Target, a bacterial Dabb family protein: MIRHVIMLKLHEFADGCDKQTNARRVKEMMEAMRGNVAGLHSFEVGINQLDGPQAFDVVLISTLESWEALEAYRVHPLHLEVVELLKKVRSDRVVVDWEIAAT

Starting minibinder: SLSAEERRRRLLEEELEKAKEELRRLARKYKDTPKAADQYERMAEFLSRMAESVAEFRRKEAQFVEILRKFPNALNNLEALKQLREVLGVEGV

Predicted starting complex, target first:
Amino acid sequence: MIRHVIMLKLHEFADGCDKQTNARRVKEMMEAMRGNVAGLHSFEVGINQLDGPQAFDVVLISTLESWEALEAYRVHPLHLEVVELLKKVRSDRVVVDWEIAAT
Amino acid sequence: SLSAEERRRRLLEEELEKAKEELRRLARKYKDTPKAADQYERMAEFLSRMAESVAEFRRKEAQFVEILRKFPNALNNLEALKQLREVLGVEGV
Repeated sequence: MIRHVIMLKLHEFADGCDKQTNARRVKEMMEAMRGNVAGLHSFEVGINQLDGPQAFDVVLISTLESWEALEAYRVHPLHLEVVELLKKVRSDRVVVDWEIAAT
Repeated sequence: SLSAEERRRRLLEEELEKAKEELRRLARKYKDTPKAADQYERMAEFLSRMAESVAEFRRKEAQFVEILRKFPNALNNLEALKQLREVLGVEGV
């Protein structure tokens, strides 16, 4: 199994909305993928609640069945919808991907 | 006369419809599932919305078609999926 963790920083204002509104929009679109993408097992989206100079705004913590499932997820139509929004509102992105034991 | 932006949008819509027709034909040729054919069309729609020019869309669509011709059952092939991801420009999500 593959653990896929993403942290996003959002613009203070983008696409006609403030950061707090855009964080909720991003979370809602990401939540639409839960249970609708083959090979996506666990899926958690968090919005940061503690401000700070190092703080990011949104986290996705997910588990994919395999490296193949991760690549299929990246090109999945629901994920492409999220990418379209993120290209408008995201100012930074970091990622970590690694193998974990099957559970 | 149409503005440059309006003319660009109209040309992209025309190119997108041609691309969808070709993707449907290729999916039938390679006996891909109906779900796979729908996903290919959604990828082309994404490429059209993200393209900054008609030339960019045409280039990416040609790359997309080449991947489908090279890899039977592309959605079940890791190397094909990696190449599709690169054409779509989604490596950063």

All structures and binding outcomes here were computed, and none was measured.

## Variant 1

The substitution p.Glu61Phe fell in binder helix 3, where Glu61 had no steady target contact. With it, the binder was predicted to hold the target more firmly, and this became the baseline. Phe61 made no steady contact either, and binder Phe46 and Val90 eased away from target Val83, so the contacts did not explain the gain.

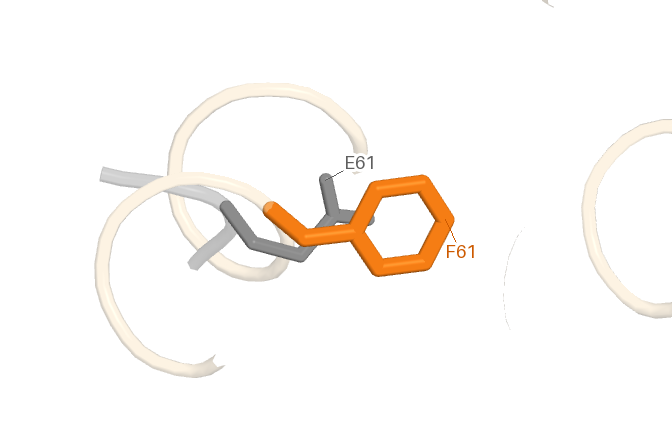
Binder p.Glu61Phe, with no target residue close enough to draw; close-ups show old side chains in gray, new ones in orange and target residues in blue. Throughout, dashed lines are the polar contacts of just the one model drawn; the discussion ignores those that don't recur across predictions.

## Variant 2

This variant combined p.Arg49Leu (helix 2), p.Arg85Glu (helix 4) and p.Val90Asn (terminal loop). Arg49 and Arg85 had formed salt bridges with target Glu84 and Glu71, respectively, while Val90 grazed the target. The set was expected to lower affinity sharply and was dropped. The pose shifted, and binder Gln39 and Arg42 left target Pro77. Glu85 paired with target Arg74 but faced the like charge of Glu71. Losing both original salt bridges probably outweighed the new one.

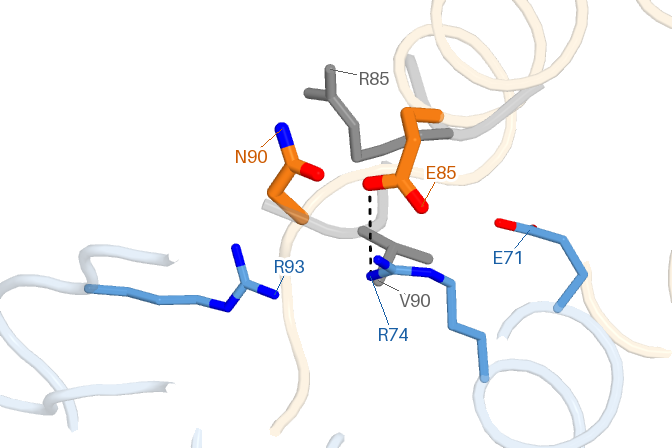
Binder p.Arg85Glu and p.Val90Asn with target Glu71, Arg74 and Arg93, the old binder overlaid on the new pose.

## Variant 3

In helix 1, p.Lys29Glu reversed a charge that had no steady target contact. The predicted outcome for engagement was essentially no change, and the baseline stood. Glu29 also stayed clear of the target, which probably made its charge unimportant.

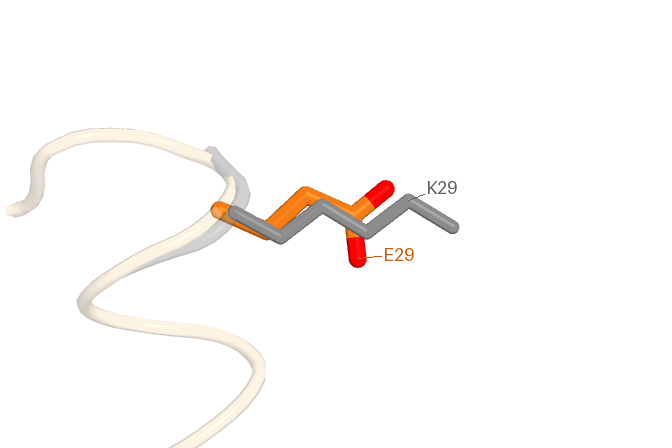
Binder p.Lys29Glu, with no target residue near enough to draw.

## Variant 4

The substitution p.Arg42Lys altered a helix 2 residue resting against target Pro77. Predicted affinity stayed about level, so Arg42 was retained. Lysine kept the contact, suggesting that either long side chain could cover the proline ring.

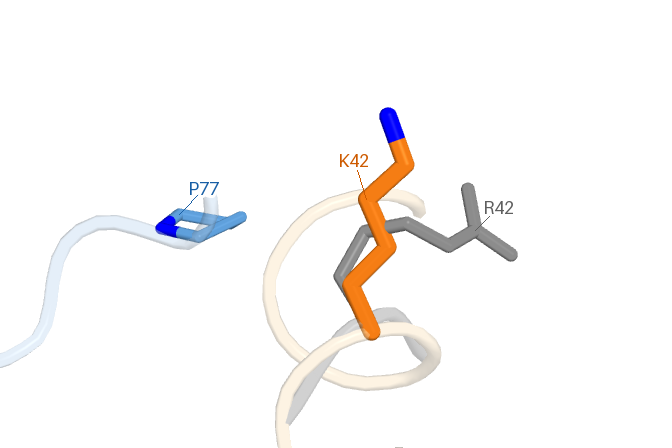
Binder p.Arg42Lys beside target Pro77.

## Variant 5

Here p.Lys82Asn in helix 4 accompanied p.Gly92Ser in the terminal loop. Lys82 had leaned on target Glu71, and Gly92 had brushed target His79, Arg90 and Arg93. The modelled binder bound far more loosely, and neither substitution was kept. Asn82 still touched Glu71, and Ser92 hydrogen-bonded through the backbone to Arg93, so the contacts offered no clear cause. Asparagine's poor helix propensity or the loss of glycine's flexibility may have contributed.

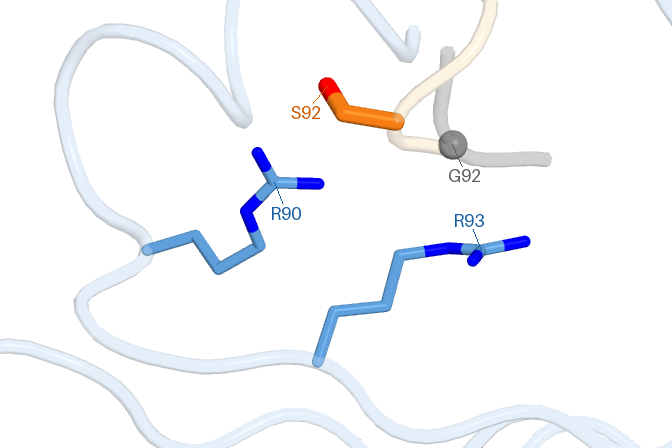
Binder p.Gly92Ser near target Arg90 and Arg93.

## Variant 6

The substitution p.Asn76Glu changed a binder loop residue that only skimmed target Glu68. Computed engagement was comparable to the baseline, which remained in place. Glu76 was equally peripheral, probably too loosely associated with Glu68 for repulsion to matter.

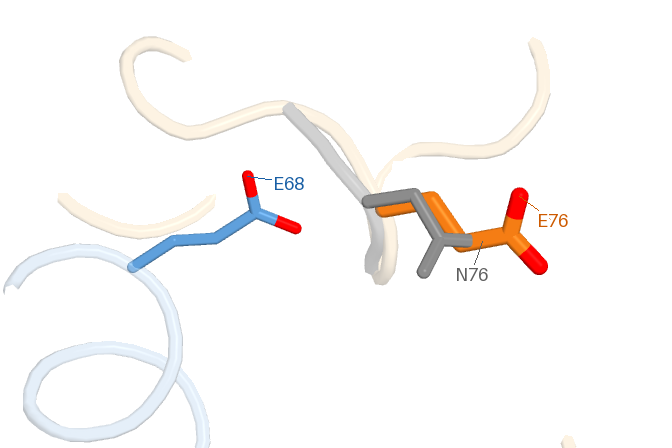
Binder p.Asn76Glu near target Glu68.

## Variant 7

In helix 2, p.Phe46Trp enlarged a ring that lay against target Leu80 and Glu84. With it, the binder was predicted to hold the target less firmly, and Phe46 stayed. Tryptophan additionally reached target Val83, but binder Met50 lost target Glu84 and binder Leu88 lost target Leu80. The larger ring may have gained its contact at its neighbours' expense.

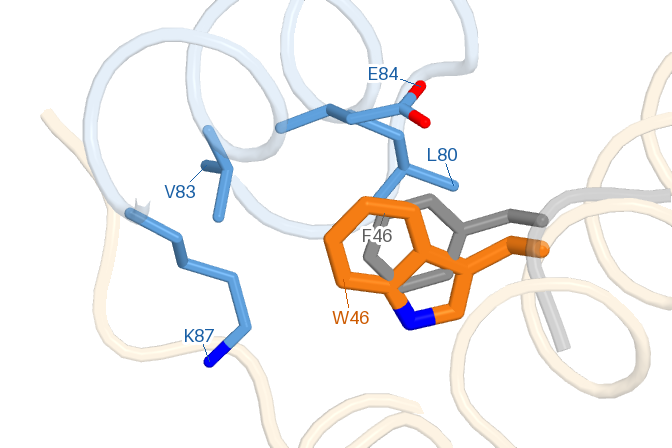
Binder p.Phe46Trp with target Leu80, Val83, Glu84 and Lys87.

## Variant 8

The substitution p.Lys82Arg exchanged the helix 4 lysine lying against target Glu71. It was expected to leave affinity intact and was not carried forward. Arginine made the same contact without a salt bridge, suggesting that this position mainly supplied packing.

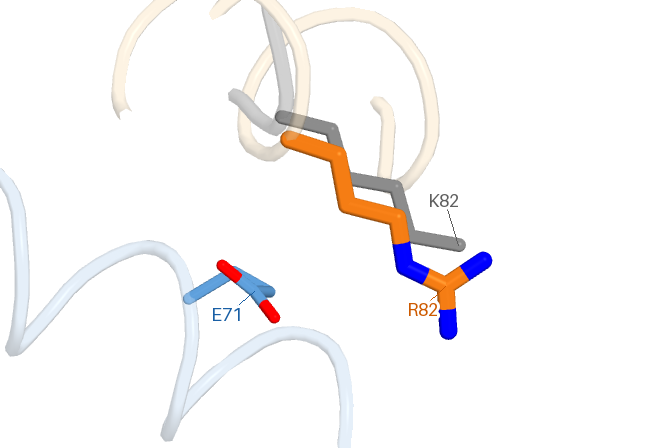
Binder p.Lys82Arg beside target Glu71.

## Variant 9

Also in helix 4, p.Leu84Ile replaced a residue in glancing contact with target Val75. The modelled outcome for engagement was no appreciable change, so Leu84 remained. Isoleucine sat more fully against Val75, but this small hydrophobic adjustment apparently added little.

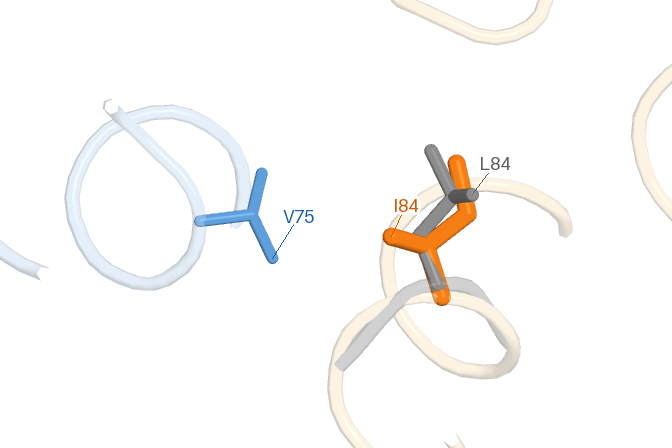
Binder p.Leu84Ile beside target Val75.

## Variant 10

This variant joined p.Arg49Lys, p.Lys82Gln and, at the binder's C-terminus, p.Val93Glu. Arg49 had bridged to target Glu84, Lys82 had touched target Glu71, and Val93 had met target His79. Predicted affinity stayed put, as did the baseline. Lys49 preserved the salt bridge and Gln82 the packing. Glu93 lay against target Val83 and Arg93 and paired with target Arg90, possibly just compensating for the lost His79 contact.

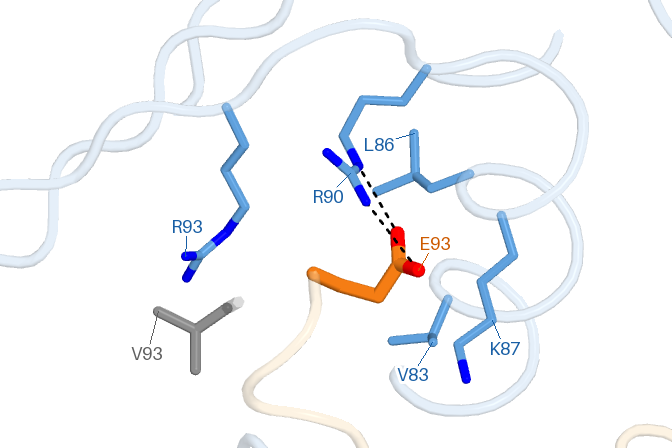
Binder p.Val93Glu with target Val83, Leu86, Lys87, Arg90 and Arg93, the old binder overlaid on the new pose.

## Variant 11

The substitution p.Leu81Ala shortened a helix 4 side chain seated against target Glu71 and Ala72. The binder was predicted to bind far more loosely, and Leu81 was kept. Alanine still touched Glu71 but no longer reached Ala72. Leucine probably filled the space beside that small target residue, which a methyl group could not.

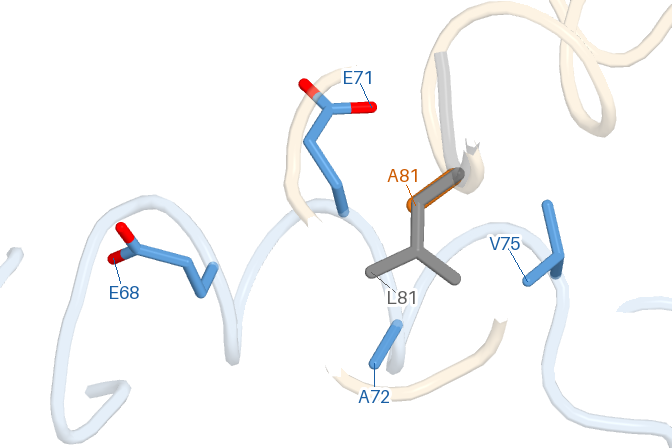
Binder p.Leu81Ala with target Glu68, Glu71, Ala72 and Val75.

## Variant 12

The substitutions p.Leu78Tyr and p.Lys82Leu changed two helix 4 residues that both contacted target Glu71. Computed engagement improved, and the pair entered the baseline. Tyr78 spread across target Trp67, Glu68 and Glu71, while Leu82 maintained the Glu71 contact. Broader coverage by the aromatic ring was a plausible cause, although leucine's contribution was not separated from it.

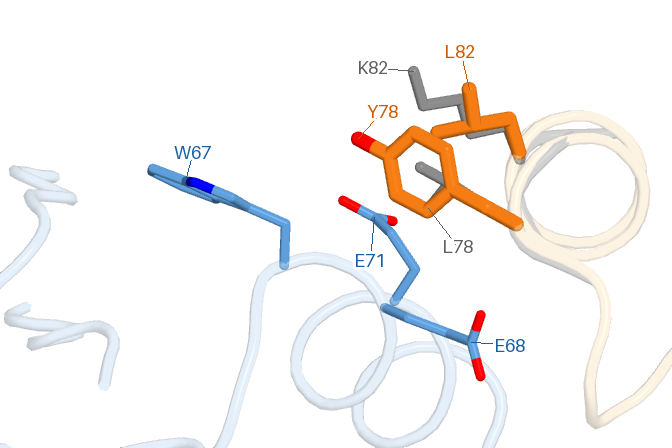
Binder p.Leu78Tyr and p.Lys82Leu with target Trp67, Glu68 and Glu71.

## Variant 13

Here p.Phe46Tyr added a hydroxyl to the ring on target Leu80, and p.Tyr78Leu removed the ring covering target Trp67, Glu68 and Glu71. With both, the modelled binder held the target less firmly, and the baseline stood. Tyr46 still met Leu80, whereas Leu78 retained only Glu71. This fitted a role for Tyr78, though a cost from the new hydroxyl could not be excluded.

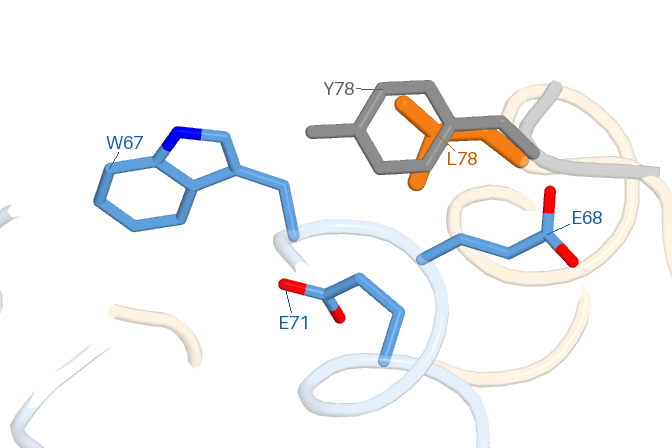
Binder p.Tyr78Leu with target Trp67, Glu68 and Glu71.

## Variant 14

This variant paired p.Gln39Met in helix 2 with the loop substitution p.Asn76Lys. Gln39 had rested on target Pro77, and Asn76 had lightly touched target Glu68. The pair was expected to lower affinity greatly and was discarded. No reliable binding geometry emerged, leaving no contacts to explain the loss.

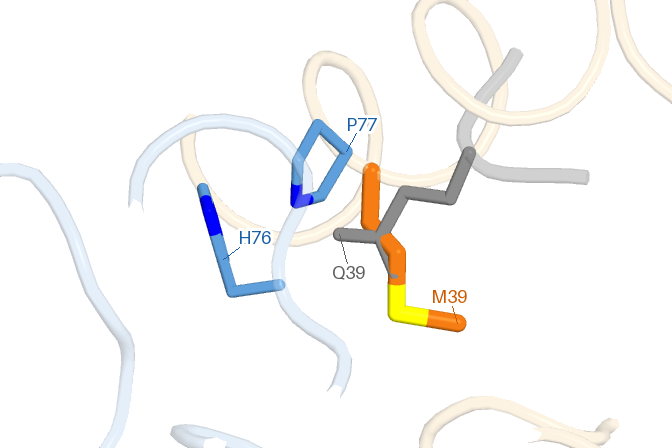
Binder p.Gln39Met near target His76 and Pro77.

## Variant 15

The substitutions p.Asn77Glu and p.Glu91Ile changed binder loop residues that grazed target Glu68 and Arg74, respectively. The predicted outcome was a large loss of engagement, and neither was adopted. The binder could not be placed with confidence. An added acid near Glu68 or an exposed hydrophobic group might have been unfavourable, but both ideas remained speculative.

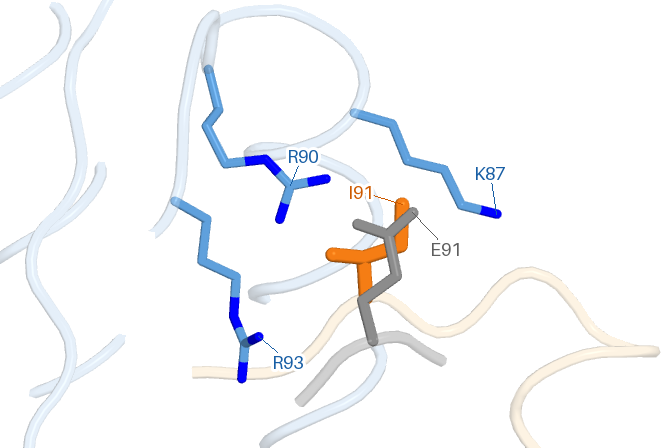
Binder p.Glu91Ile near target Lys87, Arg90 and Arg93.

## Variant 16

Here p.Arg85Phe came with p.Glu91Gln. Arg85 had lain along target Glu71 and Arg74, salt-bridging the former, while Glu91 had skimmed Arg74. Predicted affinity fell steeply, so the baseline was unchanged. Phe85 retained only Arg74, and binder Val90 lost its contact with that residue. Gln91 gained a backbone hydrogen bond to target Arg90. As in variant 2, losing the Glu71 salt bridge was a likely but unisolated cause.

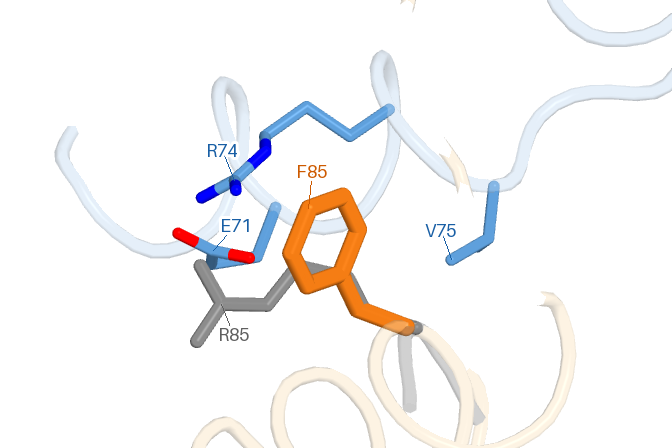
Binder p.Arg85Phe with target Glu71, Arg74 and Val75.

## Variant 17

This variant combined p.Leu81Met and p.Val90Asp. Leu81 had contacted target Glu71 and Ala72, and Val90 had nestled against target Arg74 and Val83. The modelled binder bound much more loosely, and both were set aside. Met81 kept leucine's contacts and added target Glu68, whereas Asp90 lost Val83 and only brushed Arg74. A charge on that hydrophobic spot seemed the likelier problem, though methionine may also have fitted poorly.

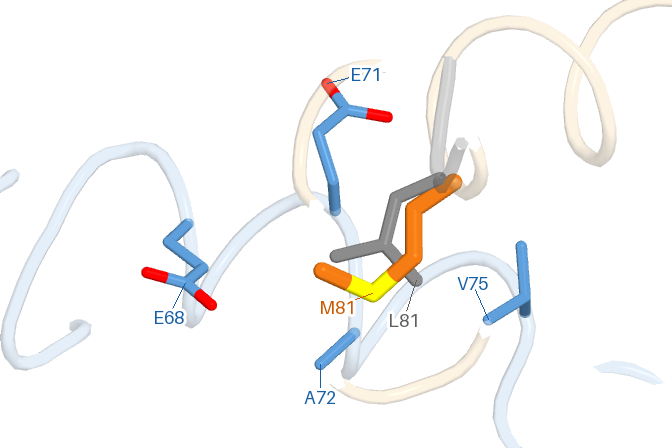
Binder p.Leu81Met with target Glu68, Glu71, Ala72 and Val75.

## Variant 18

The helix 2 substitutions p.Met43Gln and p.Met50Gln accompanied p.Glu91Ser. Met43 had touched target Val75, Met50 had lain against target Glu84 and Lys87, and Glu91 had grazed target Arg74. Computed engagement improved, and all three joined the baseline. Gln43 hydrogen-bonded to the Val75 backbone and Gln50 to Lys87, while Ser91 stayed peripheral. The amides probably satisfied polar groups that methionine could only cover, although no single substitution could be credited.

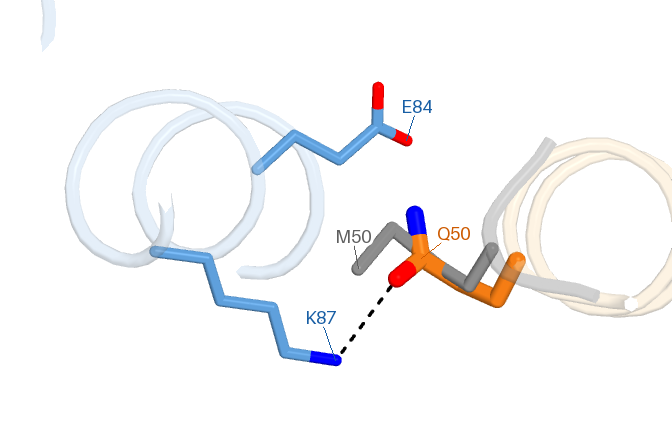
Binder p.Met50Gln with target Glu84 and Lys87.

## Final design and target preferences

Variant 18 was the best overall, with a confidently modelled interface and far better predicted binding than the start. It carried p.Met43Gln, p.Met50Gln, p.Glu61Phe, p.Leu78Tyr, p.Lys82Leu and p.Glu91Ser.

Final sequence: SLSAEERRRRLLEEELEKAKEELRRLARKYKDTPKAADQYERQAEFLSRQAESVAEFRRKFAQFVEILRKFPNALNNYEALLQLREVLGVSGV

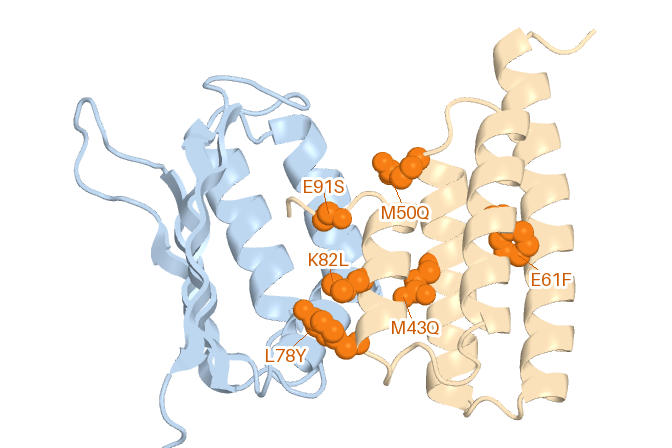
The final complex, with the target pale blue, the binder pale orange and side chains that differ from the start as orange spheres.

Along binder helix 4, the predictions favoured an aromatic Tyr78 over target Trp67, Glu68 and Glu71, a bulky aliphatic Leu81 beside target Ala72, and a positive Arg85 paired with Glu71. Position 82 accepted several longer side chains, and Leu88 covered target Val75.

Along helix 2, they favoured Phe46 on target Leu80, a positive residue at 49 facing target Glu84, and glutamines at 43 and 50 to bond with the target's Val75 backbone and Lys87. Binder Gln39 and Arg42 covered target Pro77, with Arg42 also bridging to target Glu81. In the tail, hydrophobic Val90 met target Leu80 and Val83, while Gly92 and Val93 made backbone hydrogen bonds to the target's Arg93 strand.

The clearest changes to avoid were shrinking binder Leu81 to alanine and enlarging Phe46 to tryptophan. On evidence from combined substitutions only, the predictions also disfavoured removing the positive charge at 85, making position 90 polar, or replacing Gln39 or Gly92.